A nanobody on a helical face of a bacterial dehydratase-like domain

The binder covers a helical surface of its target, a face made mostly of greasy side chains with two neighboring acids among them. The target is a phosphomevalonate dehydratase small subunit-like domain-containing protein from Bacteria, and the chain shown may be one domain of it. The binder is a nanobody, which reaches the target with three loops (CDR1, CDR2 and CDR3) and part of its framework. Both the structures and the changes in binding described here come from a prediction model; nothing was measured in the lab.

Target sequence: MITIQGKSFIQGSANGIALATSEPLSFWGGYDWKTGEIIDRRHPLSGMIAKDKILVIPFTRGSSTTTAVLLEAIRAKTAPKAIITTSTDFFFALASVVADELYKMPIPLIAVNKNEFEKIKTDDEVEIDEKGMITVTLKT

Starting binder sequence: QVQLVESGGGLVQAGGSLRLSCAASGFTIEGGFEAWYRQAPGKEREWVAAILWIIGFIKYADSVKGRFTISRDNAKNTVYLQMNSLKPEDTAVYYCYVFTERKYWGQGTQVTVSA

Predicted structure:
Amino acid sequence: MITIQGKSFIQGSANGIALATSEPLSFWGGYDWKTGEIIDRRHPLSGMIAKDKILVIPFTRGSSTTTAVLLEAIRAKTAPKAIITTSTDFFFALASVVADELYKMPIPLIAVNKNEFEKIKTDDEVEIDEKGMITVTLKT
Amino acid sequence: QVQLVESGGGLVQAGGSLRLSCAASGFTIEGGFEAWYRQAPGKEREWVAAILWIIGFIKYADSVKGRFTISRDNAKNTVYLQMNSLKPEDTAVYYCYVFTERKYWGQGTQVTVSA
């Protein structure tokens, strides 16, 4: 078990299984909002379902289309429970803020430094508290 | 140094119209999420109109659909709420909300609709 202090840019608590990679994801064309499946065939997480997982990616390659896809996934209840990144992301934050204001369905968003980011692996159990502390229980 | 300032509230008879303005200073509203909230005495604050420009998303609360219109003027860095066919139940303090890099709230403007 390890602990990581992150910087929440959207506060909230969450717990779930990590889907982690150092490869950025484009939500436009790479995330199926209807199912929560990662559908970019060249992406390391291709074919995995991110719905209700803790998604761990360094950043998104998208822009406003990222906001559109994530917001739709939140409304459809197919979004990740939370997203951990290596830097704050305006387009993720925008989707979570809009989802919170209109639907009361925010998702926590936490940035961690690159060294700490690399400690989180797919299938690890992850807990995130309101203060941005991340508890990782290693499964693999 | 950074603020939102609402104006245009006042007293109006039922069936009347008001246009609220929300001028931002110290930051630019373009590209953000913009909303109007209201709070009546003894009630919780509720959103009534919202817009997310970058994806063309506009939404209204059911209680104001067809009567209220949110808009903006980027050159003036200002968000508007056009309120038509006002009813006594629209009486509230109206707050402007903008999210860009952080959440910004105005101090509110009173709207009072007499029967």
């Amino acid at each position: 078990m390890i602990t990581i202090q992150g910087k929440s840019f959207i506060q909230g608590s969450a717990n779930g299984i990590a889907l982690a990679t150092s490869e950025p994801l484009s939500f436009w064309g790479g995330y199926d909002w209807k199912t929560g499946e990662i559908i970019d065939r060249r992406h390391p997480l291709s074919g995995m379902i991110a719905k209700d997982k803790i998604l761990v990616i360094p950043f998104t390659r998208g822009s406003s289309t990222t906001t559109a896809v994530l917001l739709e996934a939140i409304r459809a209840k197919t979004a990740p429970k939370a997203i951990i990144t290596t830097s704050t992301d305006f387009f993720f934050a925008l989707a979570s803020v809009v989802a919170d204001e209109l639907y009361k369905m925010p998702i926590p968003l936490i940035a961690v430094n690159k060294n700490e980011f690399e400690k989180i692996k797919t299938d690890d159990e992850v807990e995130i508290d309101e203060k941005g502390m991340i508890t990782v229980t290693l499964k693999t | 140094q950074v603020q939102l300032v609402e104006s245009g509230g006042g007293l109006v008879q039922a069936g009347g119209s008001l246009r609220l303005s929300c001028a931002a200073s110290g930051f630019t509203i373009e590209g953000g999420f913009e909303a109007w909230y209201r709070q009546a005495p003894g009630k919780e604050r509720e959103w009534v109109a919202a817009i997310l420009w970058i994806i063309g998303f506009i939404k209204y609360a059911d209680s104001v659909k067809g009567r209220f219109t949110i808009s903006r003027d980027n050159a003036k860095n200002t968000v508007y709420l056009q309120m038509n066919s006002l009813k006594p139940e629209d009486t509230a303090v109206y707050y402007c909300y903008v999210f860009t890099e952080r959440k910004y709230w105005g101090q509110g403007t009173q709207v009072t609709v007499s029967a």

On the target, the covered face includes Ser64, Thr67, Ala68 and Leu71, then much of the stretch from Phe90 to Tyr103, with the acids at Asp100 and Glu101. In the starting model, the binder's framework contributes Tyr37, hydrogen-bonded to Glu101, and Trp47, which rests on Leu102. Ala50 in CDR2 also meets Leu102. Each candidate below is built on the best design so far, the parent.

The first candidate puts proline in place of Leu52 and leucine in place of Phe99. In the parent, Leu52 in CDR2 sits against the target's Leu94, and Phe99 in CDR3 covers Leu94 and Val97. Per the model, binding after this pair of swaps moves sharply downward relative to the parent, which stays. The binder no longer settles in a reliable position, so no new contacts can be read. Leucine lacks the flat ring of phenylalanine and proline stiffens a loop; either may contribute.

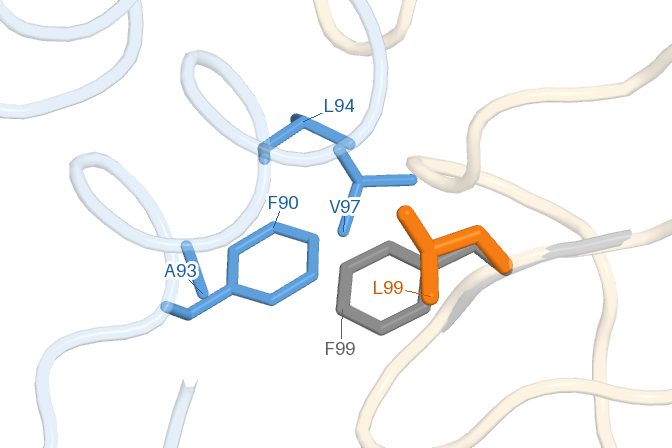
Leucine in place of Phe99, laid onto the earlier pose, with the old side chain gray, the new one orange, and target residues Phe90, Ala93, Leu94 and Val97 blue. Dashes in these pictures mark polar contacts in a single prediction; the text follows the consensus of the predictions, so the two can differ.

The second candidate has valine in place of Ile55 and histidine in place of Phe99. Ile55, in CDR2, nestles against the target's Ser64 and Ala68; Phe99 is as before. Engineered into the parent, the pair is predicted to loosen binding severely, and the parent stays. The modelled placement is again unreliable. Histidine is more polar than phenylalanine, a likely poor match for Leu94 and Val97, though the shorter valine may also matter.

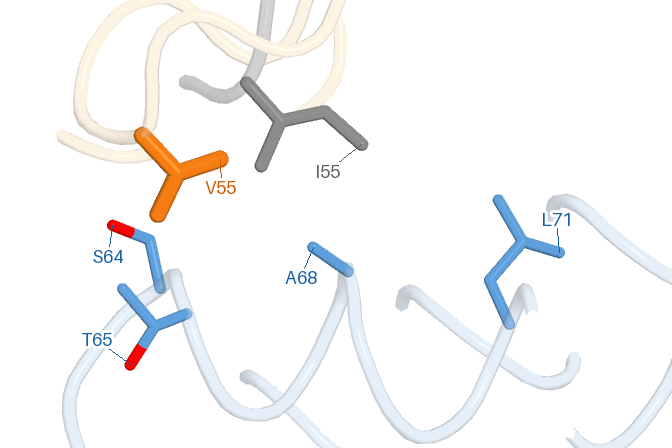
Valine in place of Ile55, near target residues Ser64, Thr65, Ala68 and Leu71.

The next candidate combines leucine in place of Phe33 with valine in place of Ile55. Phe33, in CDR1, lies against the target's Val98, Glu101 and Leu102. The variant's predicted affinity probably sinks far below the parent's, so the parent is kept. No dependable interface remains to inspect. Both swaps trim greasy bulk, which may leave the surface less well filled.

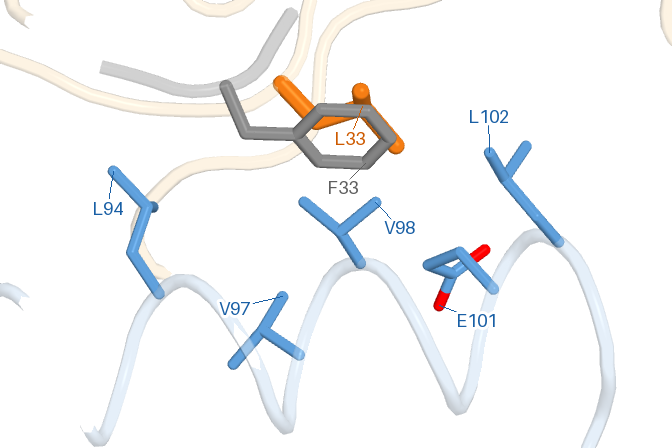
Leucine in place of Phe33, near target residues Leu94, Val97, Val98, Glu101 and Leu102.

Now tryptophan takes the place of Phe33, and proline that of Phe99. The old rings cover Val98, Glu101 and Leu102 from CDR1, and Leu94 and Val97 from CDR3. Per the model, binding moves far downward relative to the parent, which is retained. The position of the binder is too uncertain to assign contacts. Proline removes an aromatic ring, while tryptophan enlarges one, perhaps beyond the available room.

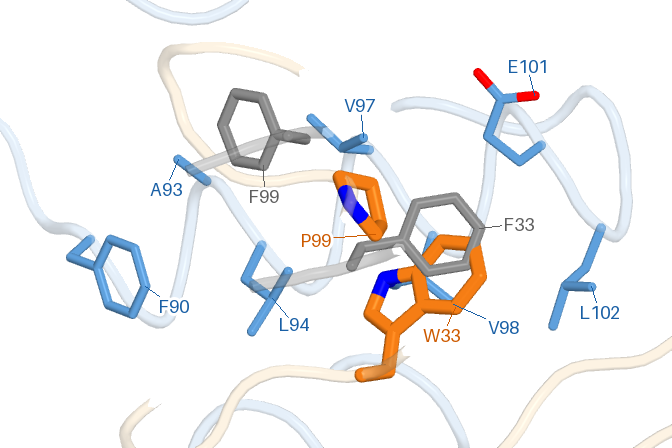
Tryptophan in place of Phe33 and proline in place of Phe99, near target residues Phe90, Ala93, Leu94, Val97, Val98, Glu101 and Leu102.

Another candidate carries leucine in place of Phe99 and asparagine in place of Lys103. Lys103, also in CDR3, only grazes the target's Glu101. Engineered into the parent, these swaps are predicted to loosen binding by a wide margin, and the parent stands. The model offers no trustworthy new contacts. Leucine gives up the ring, and asparagine gives up a positive charge near an acid; the two effects cannot be separated.

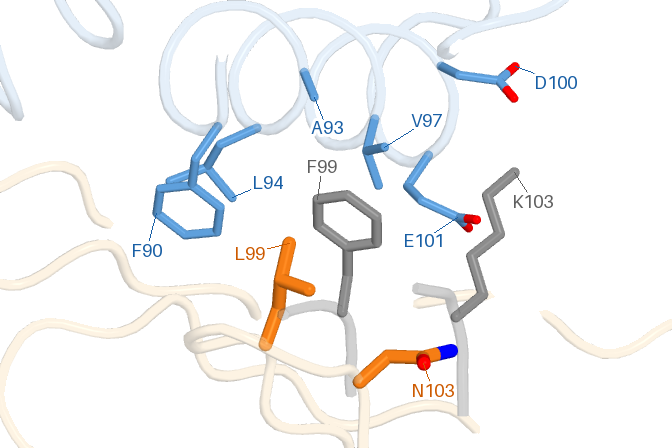
Leucine in place of Phe99 and asparagine in place of Lys103, near target residues Phe90, Ala93, Leu94, Val97, Asp100 and Glu101.

The following candidate sets tryptophan in place of Phe33 and asparagine in place of Ile54. Ile54, in CDR2, touches the target's Ser64, Phe91 and Leu94. The predicted affinity probably drops far below the parent's, and neither swap is carried forward. The binder's placement is lost. Polar asparagine is probably a poor partner for Phe91 and Leu94, but the bulkier ring at 33 may share the blame.

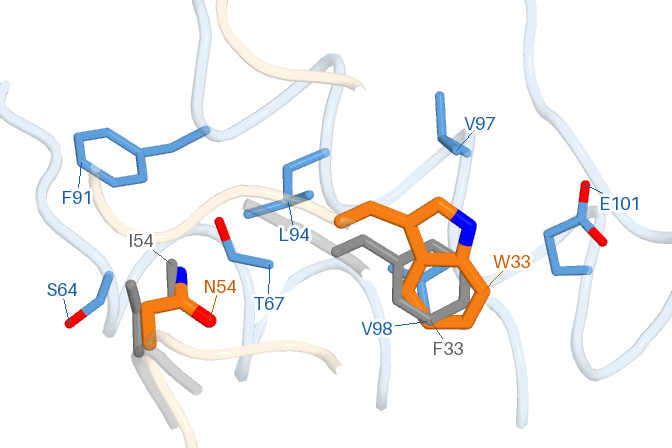
Tryptophan in place of Phe33 and asparagine in place of Ile54, near target residues Ser64, Thr67, Phe91, Leu94, Val97, Val98 and Glu101.

Here tyrosine replaces Gly31 and tryptophan replaces Phe57. Gly31, in CDR1, brushes the target's Phe90 and Leu94, while Phe57, in CDR2, sits on Leu102. Per the model, binding moves clearly downward relative to the parent, which stays. This time the contacts are readable: Tyr31 lies on Phe90 and Phe91, and Trp57 reaches Leu71, Val98 and Leu102, but Ile54 lets go of Leu94. That loss may be part of the cost, though the contacts alone don't settle it.

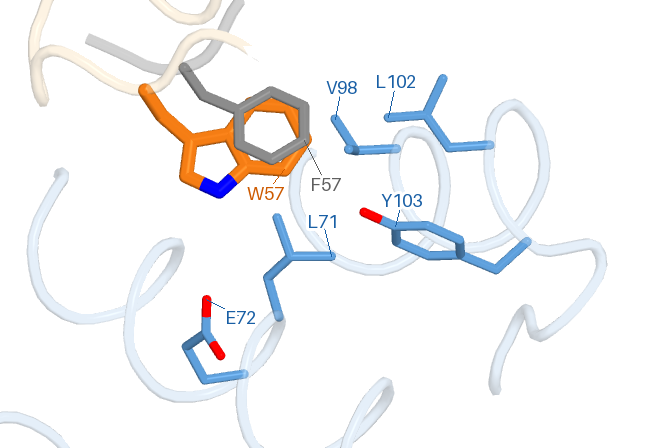
Tryptophan in place of Phe57, near target residues Leu71, Glu72, Val98, Leu102 and Tyr103.

This candidate pairs tyrosine in place of Phe99 with arginine in place of Lys103. The old ring covers Leu94 and Val97, and the lysine grazes Glu101. Engineered into the parent, the pair is predicted to tighten binding clearly, so Tyr99 and Arg103 both enter the parent. Tyr99 keeps the contacts with Leu94 and Val97, while Arg103 forms a salt bridge with Asp100 and Glu101. Matching positive charge to these acids is a plausible source of the gain, though the swaps came together.

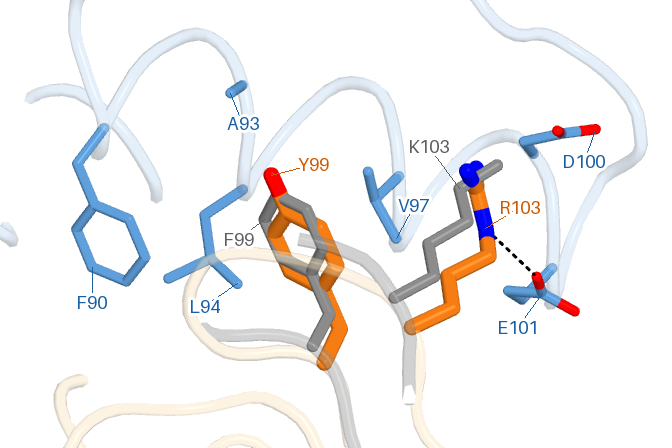
Tyrosine in place of Phe99 and arginine in place of Lys103, near target residues Phe90, Ala93, Leu94, Val97, Asp100 and Glu101.

On this parent, tyrosine goes in place of Phe33 and leucine in place of Tyr99. Phe33 still meets Val98, Glu101 and Leu102, and Tyr99 meets Leu94 and Val97. The variant's predicted affinity probably falls far below the parent's, and the parent holds. No reliable pose comes back. Losing the ring at 99 is one likely reason; the added hydroxyl at 33, near greasy neighbors, is another.

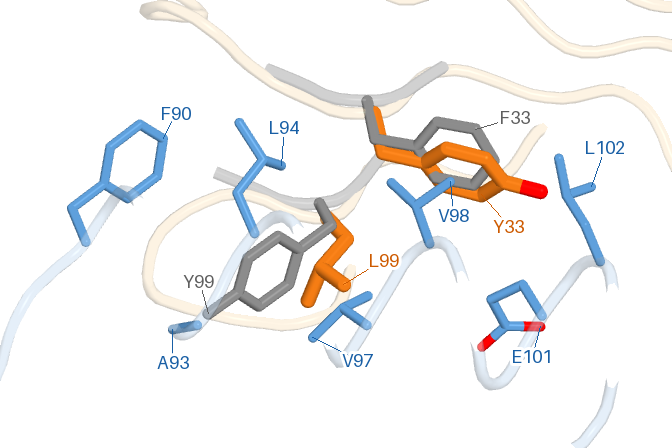
Tyrosine in place of Phe33 and leucine in place of Tyr99, laid onto the earlier pose, near target residues Phe90, Ala93, Leu94, Val97, Val98, Glu101 and Leu102.

Two small swaps follow: serine in place of Thr28 and serine in place of Thr100. Thr28, in CDR1, has no lasting contact with the target, and Thr100, in CDR3, just grazes Phe90. Per the model, binding moves clearly upward relative to the parent, and both serines are carried forward. Neither serine holds a steady contact with the target, so the contacts do not explain the gain.

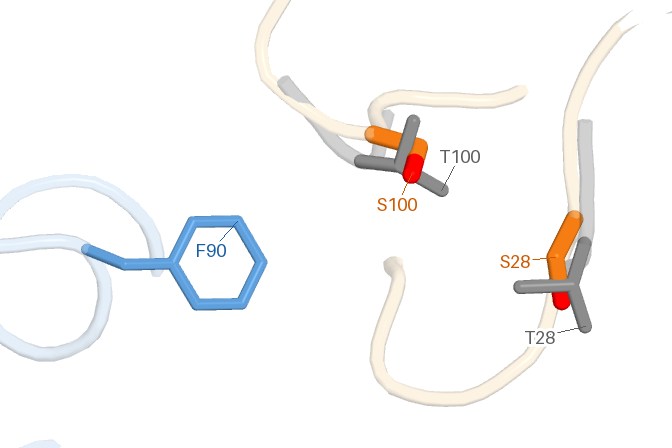
Serine in place of Thr28 and of Thr100, near target residue Phe90.

The next pair is tyrosine in place of Gly32 and methionine in place of Ile54. Gly32, in CDR1, skims Leu94; Ile54 now sits against Ser64 and Phe91. Engineered into the parent, the pair is predicted to loosen binding drastically, and the parent remains. Yet Tyr32 gains Phe90, and Met54 keeps both old neighbors and adds Leu94. The contacts offer no explanation for the loss.

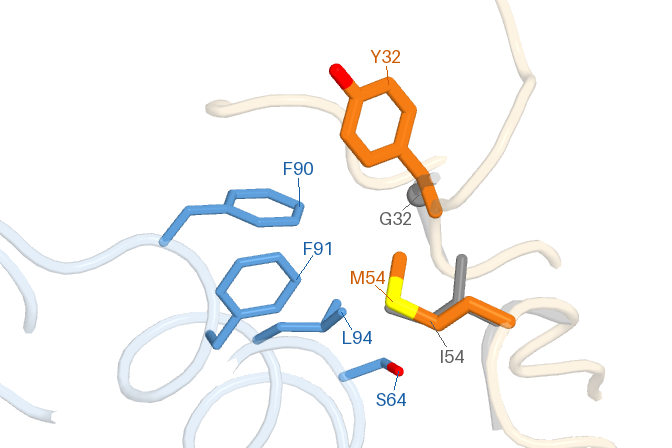
Tyrosine in place of Gly32 and methionine in place of Ile54, near target residues Ser64, Phe90, Phe91 and Leu94.

In this candidate, phenylalanine stands in place of Tyr97 and valine in place of Tyr99, both in CDR3. Tyr97 hydrogen-bonds to the target's Glu101 and rests against it; Tyr99 covers Leu94 and Val97. The predicted affinity probably sinks far below the parent's, which is kept. The model finds no dependable placement. Valine is much smaller than tyrosine and has no ring, a likely problem at 99, but the pair cannot show what the swap at 97 does alone.

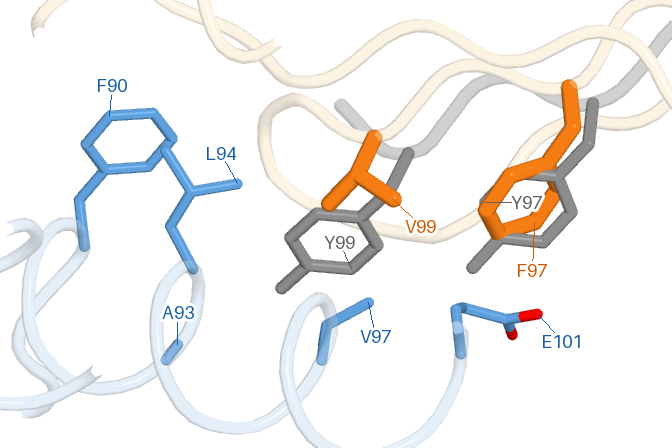
Phenylalanine in place of Tyr97 and valine in place of Tyr99, near target residues Phe90, Ala93, Leu94, Val97 and Glu101.

Two CDR2 swaps come next: histidine in place of Ile55 and tryptophan in place of Phe57. Ile55 touches Ser64 and Ala68, and Phe57 in this parent spans Leu71, Val98 and Leu102. Per the model, binding moves steeply downward relative to the parent, which stays. Its contacts can no longer be assigned. Histidine brings polarity where isoleucine was greasy, and tryptophan brings extra bulk; either could disturb the fit.

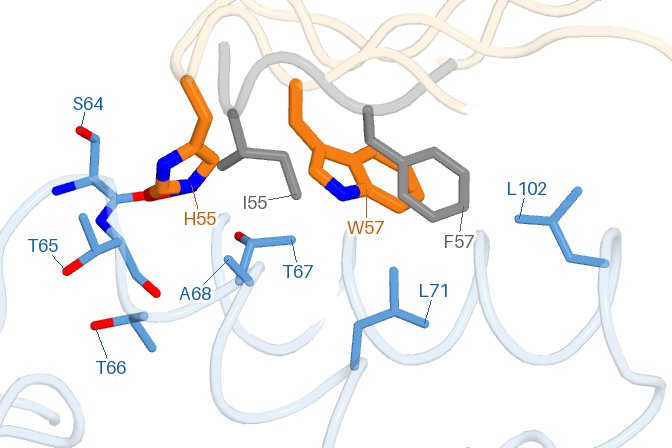
Histidine in place of Ile55 and tryptophan in place of Phe57, near target residues Ser64, Thr65, Thr66, Thr67, Ala68, Leu71 and Leu102.

Tyrosine in place of Phe57 is then joined by methionine in place of Arg103. Phe57 covers Leu71, Val98 and Leu102, and Arg103 holds its salt bridge with Asp100 and Glu101. Engineered into the parent, the swaps are predicted to loosen binding heavily, and neither is kept. The binder has no trustworthy position. Uncharged methionine cannot form the salt bridge, a probable cost, though the tyrosine may add its own.

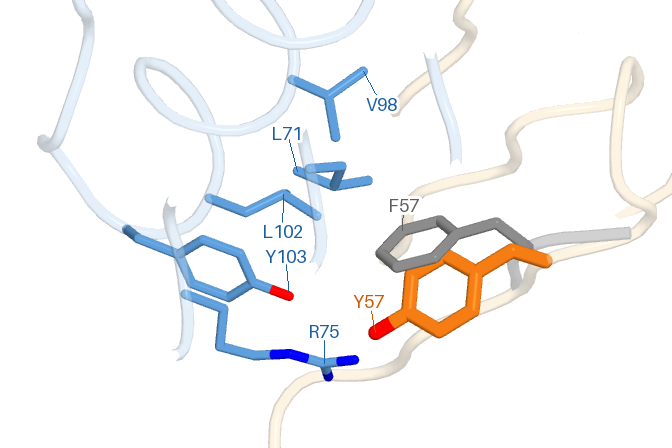
Tyrosine in place of Phe57, laid onto the earlier pose, near target residues Leu71, Arg75, Val98, Leu102 and Tyr103.

Isoleucine in place of Lys59 now accompanies leucine in place of Tyr99. Lys59, in CDR2, lightly touches Leu102 and Tyr103, while Tyr99 covers Leu94 and Val97. The variant's predicted affinity probably lies far below the parent's, so the parent stays. The binder shifts on the target. Ile59 grazes Arg75, Leu102 and Tyr103, and Leu99 only skims Val97 and Glu101. Trp47 gains Arg75 and Tyr103, but Ile54 leaves Ser64 and Phe91, and Tyr37 now bonds to the backbone of Glu101 rather than its side chain. Without its ring, residue 99 probably anchors the loop less well.

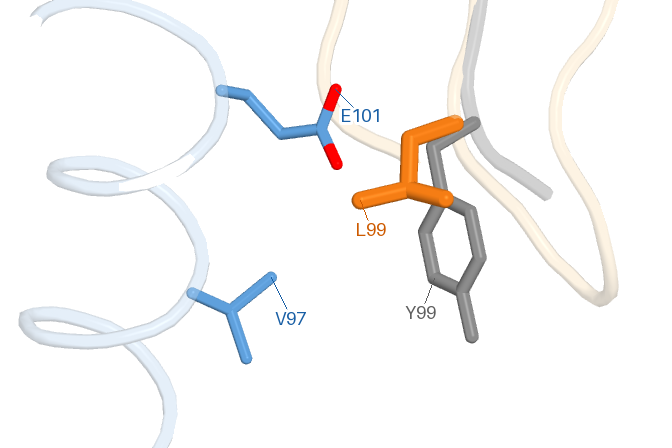
Leucine in place of Tyr99, with the old binder laid onto the new pose, near target residues Val97 and Glu101.

Arginine in place of Lys59 is paired with phenylalanine in place of Tyr97. The lysine lightly touches Leu102 and Tyr103, and Tyr97 both hydrogen-bonds to Glu101 and rests against it. Per the model, binding moves clearly upward relative to the parent, and both swaps are carried forward. Arg59 has no steady contact. Phe97 gives up the hydrogen bond but stays against Glu101, while Arg103 adds contact with Val97. The bond may be expendable because Arg103 and Tyr37 still engage Glu101.

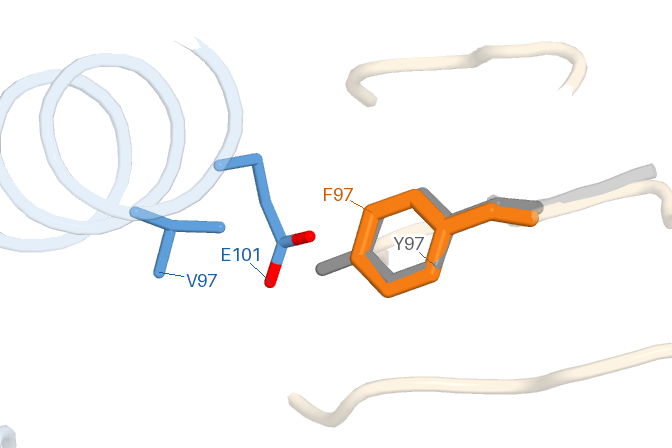
Phenylalanine in place of Tyr97, near target residues Val97 and Glu101.

That last candidate is the overall best. It differs from the start by Ser28, Arg59, Phe97, Tyr99, Ser100 and Arg103, and is predicted to bind far better than the start, with a confidently modelled interface.

Final binder sequence: QVQLVESGGGLVQAGGSLRLSCAASGFSIEGGFEAWYRQAPGKEREWVAAILWIIGFIRYADSVKGRFTISRDNAKNTVYLQMNSLKPEDTAVYYCFVYSERRYWGQGTQVTVSA

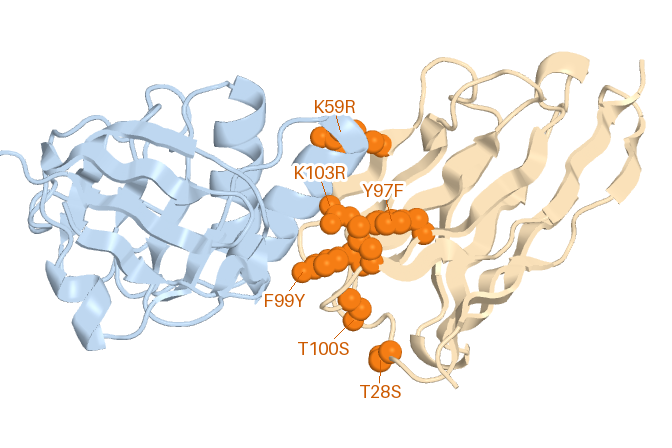
The whole final complex, with the target pale blue, the binder pale orange, and the side chains that differ from the start shown as orange spheres.

What the predictions favor on this target is a greasy, aromatic surface with positive charge beside the acids. Position 99 wants a large aromatic ring over Leu94 and Val97: phenylalanine and tyrosine both serve, while every candidate with leucine, valine, proline or histidine there fell, always alongside another swap. Position 103 favors arginine, facing Asp100 and Glu101; candidates with uncharged asparagine or methionine fell, again in pairs. Position 97 accepts phenylalanine when 99 keeps its ring.

Phe33, Ile54, Ile55 and Phe57 are best left alone. Leucine, tryptophan and tyrosine at 33, asparagine and methionine at 54, valine and histidine at 55, and tryptophan and tyrosine at 57 all came with losses, though never tested singly. Leu52 looks worth keeping too, on the thinner evidence of one paired proline swap. The serines at 28 and 100 and the arginine at 59 came with gains that their own contacts do not explain, so they are choices to retain here rather than rules. Above all, avoid trading away the ring at 99 or the charge at 103, and don't assume that added contacts mean tighter binding: tyrosine at 31 or 32 gained aromatic neighbors in candidates that were still predicted to bind worse.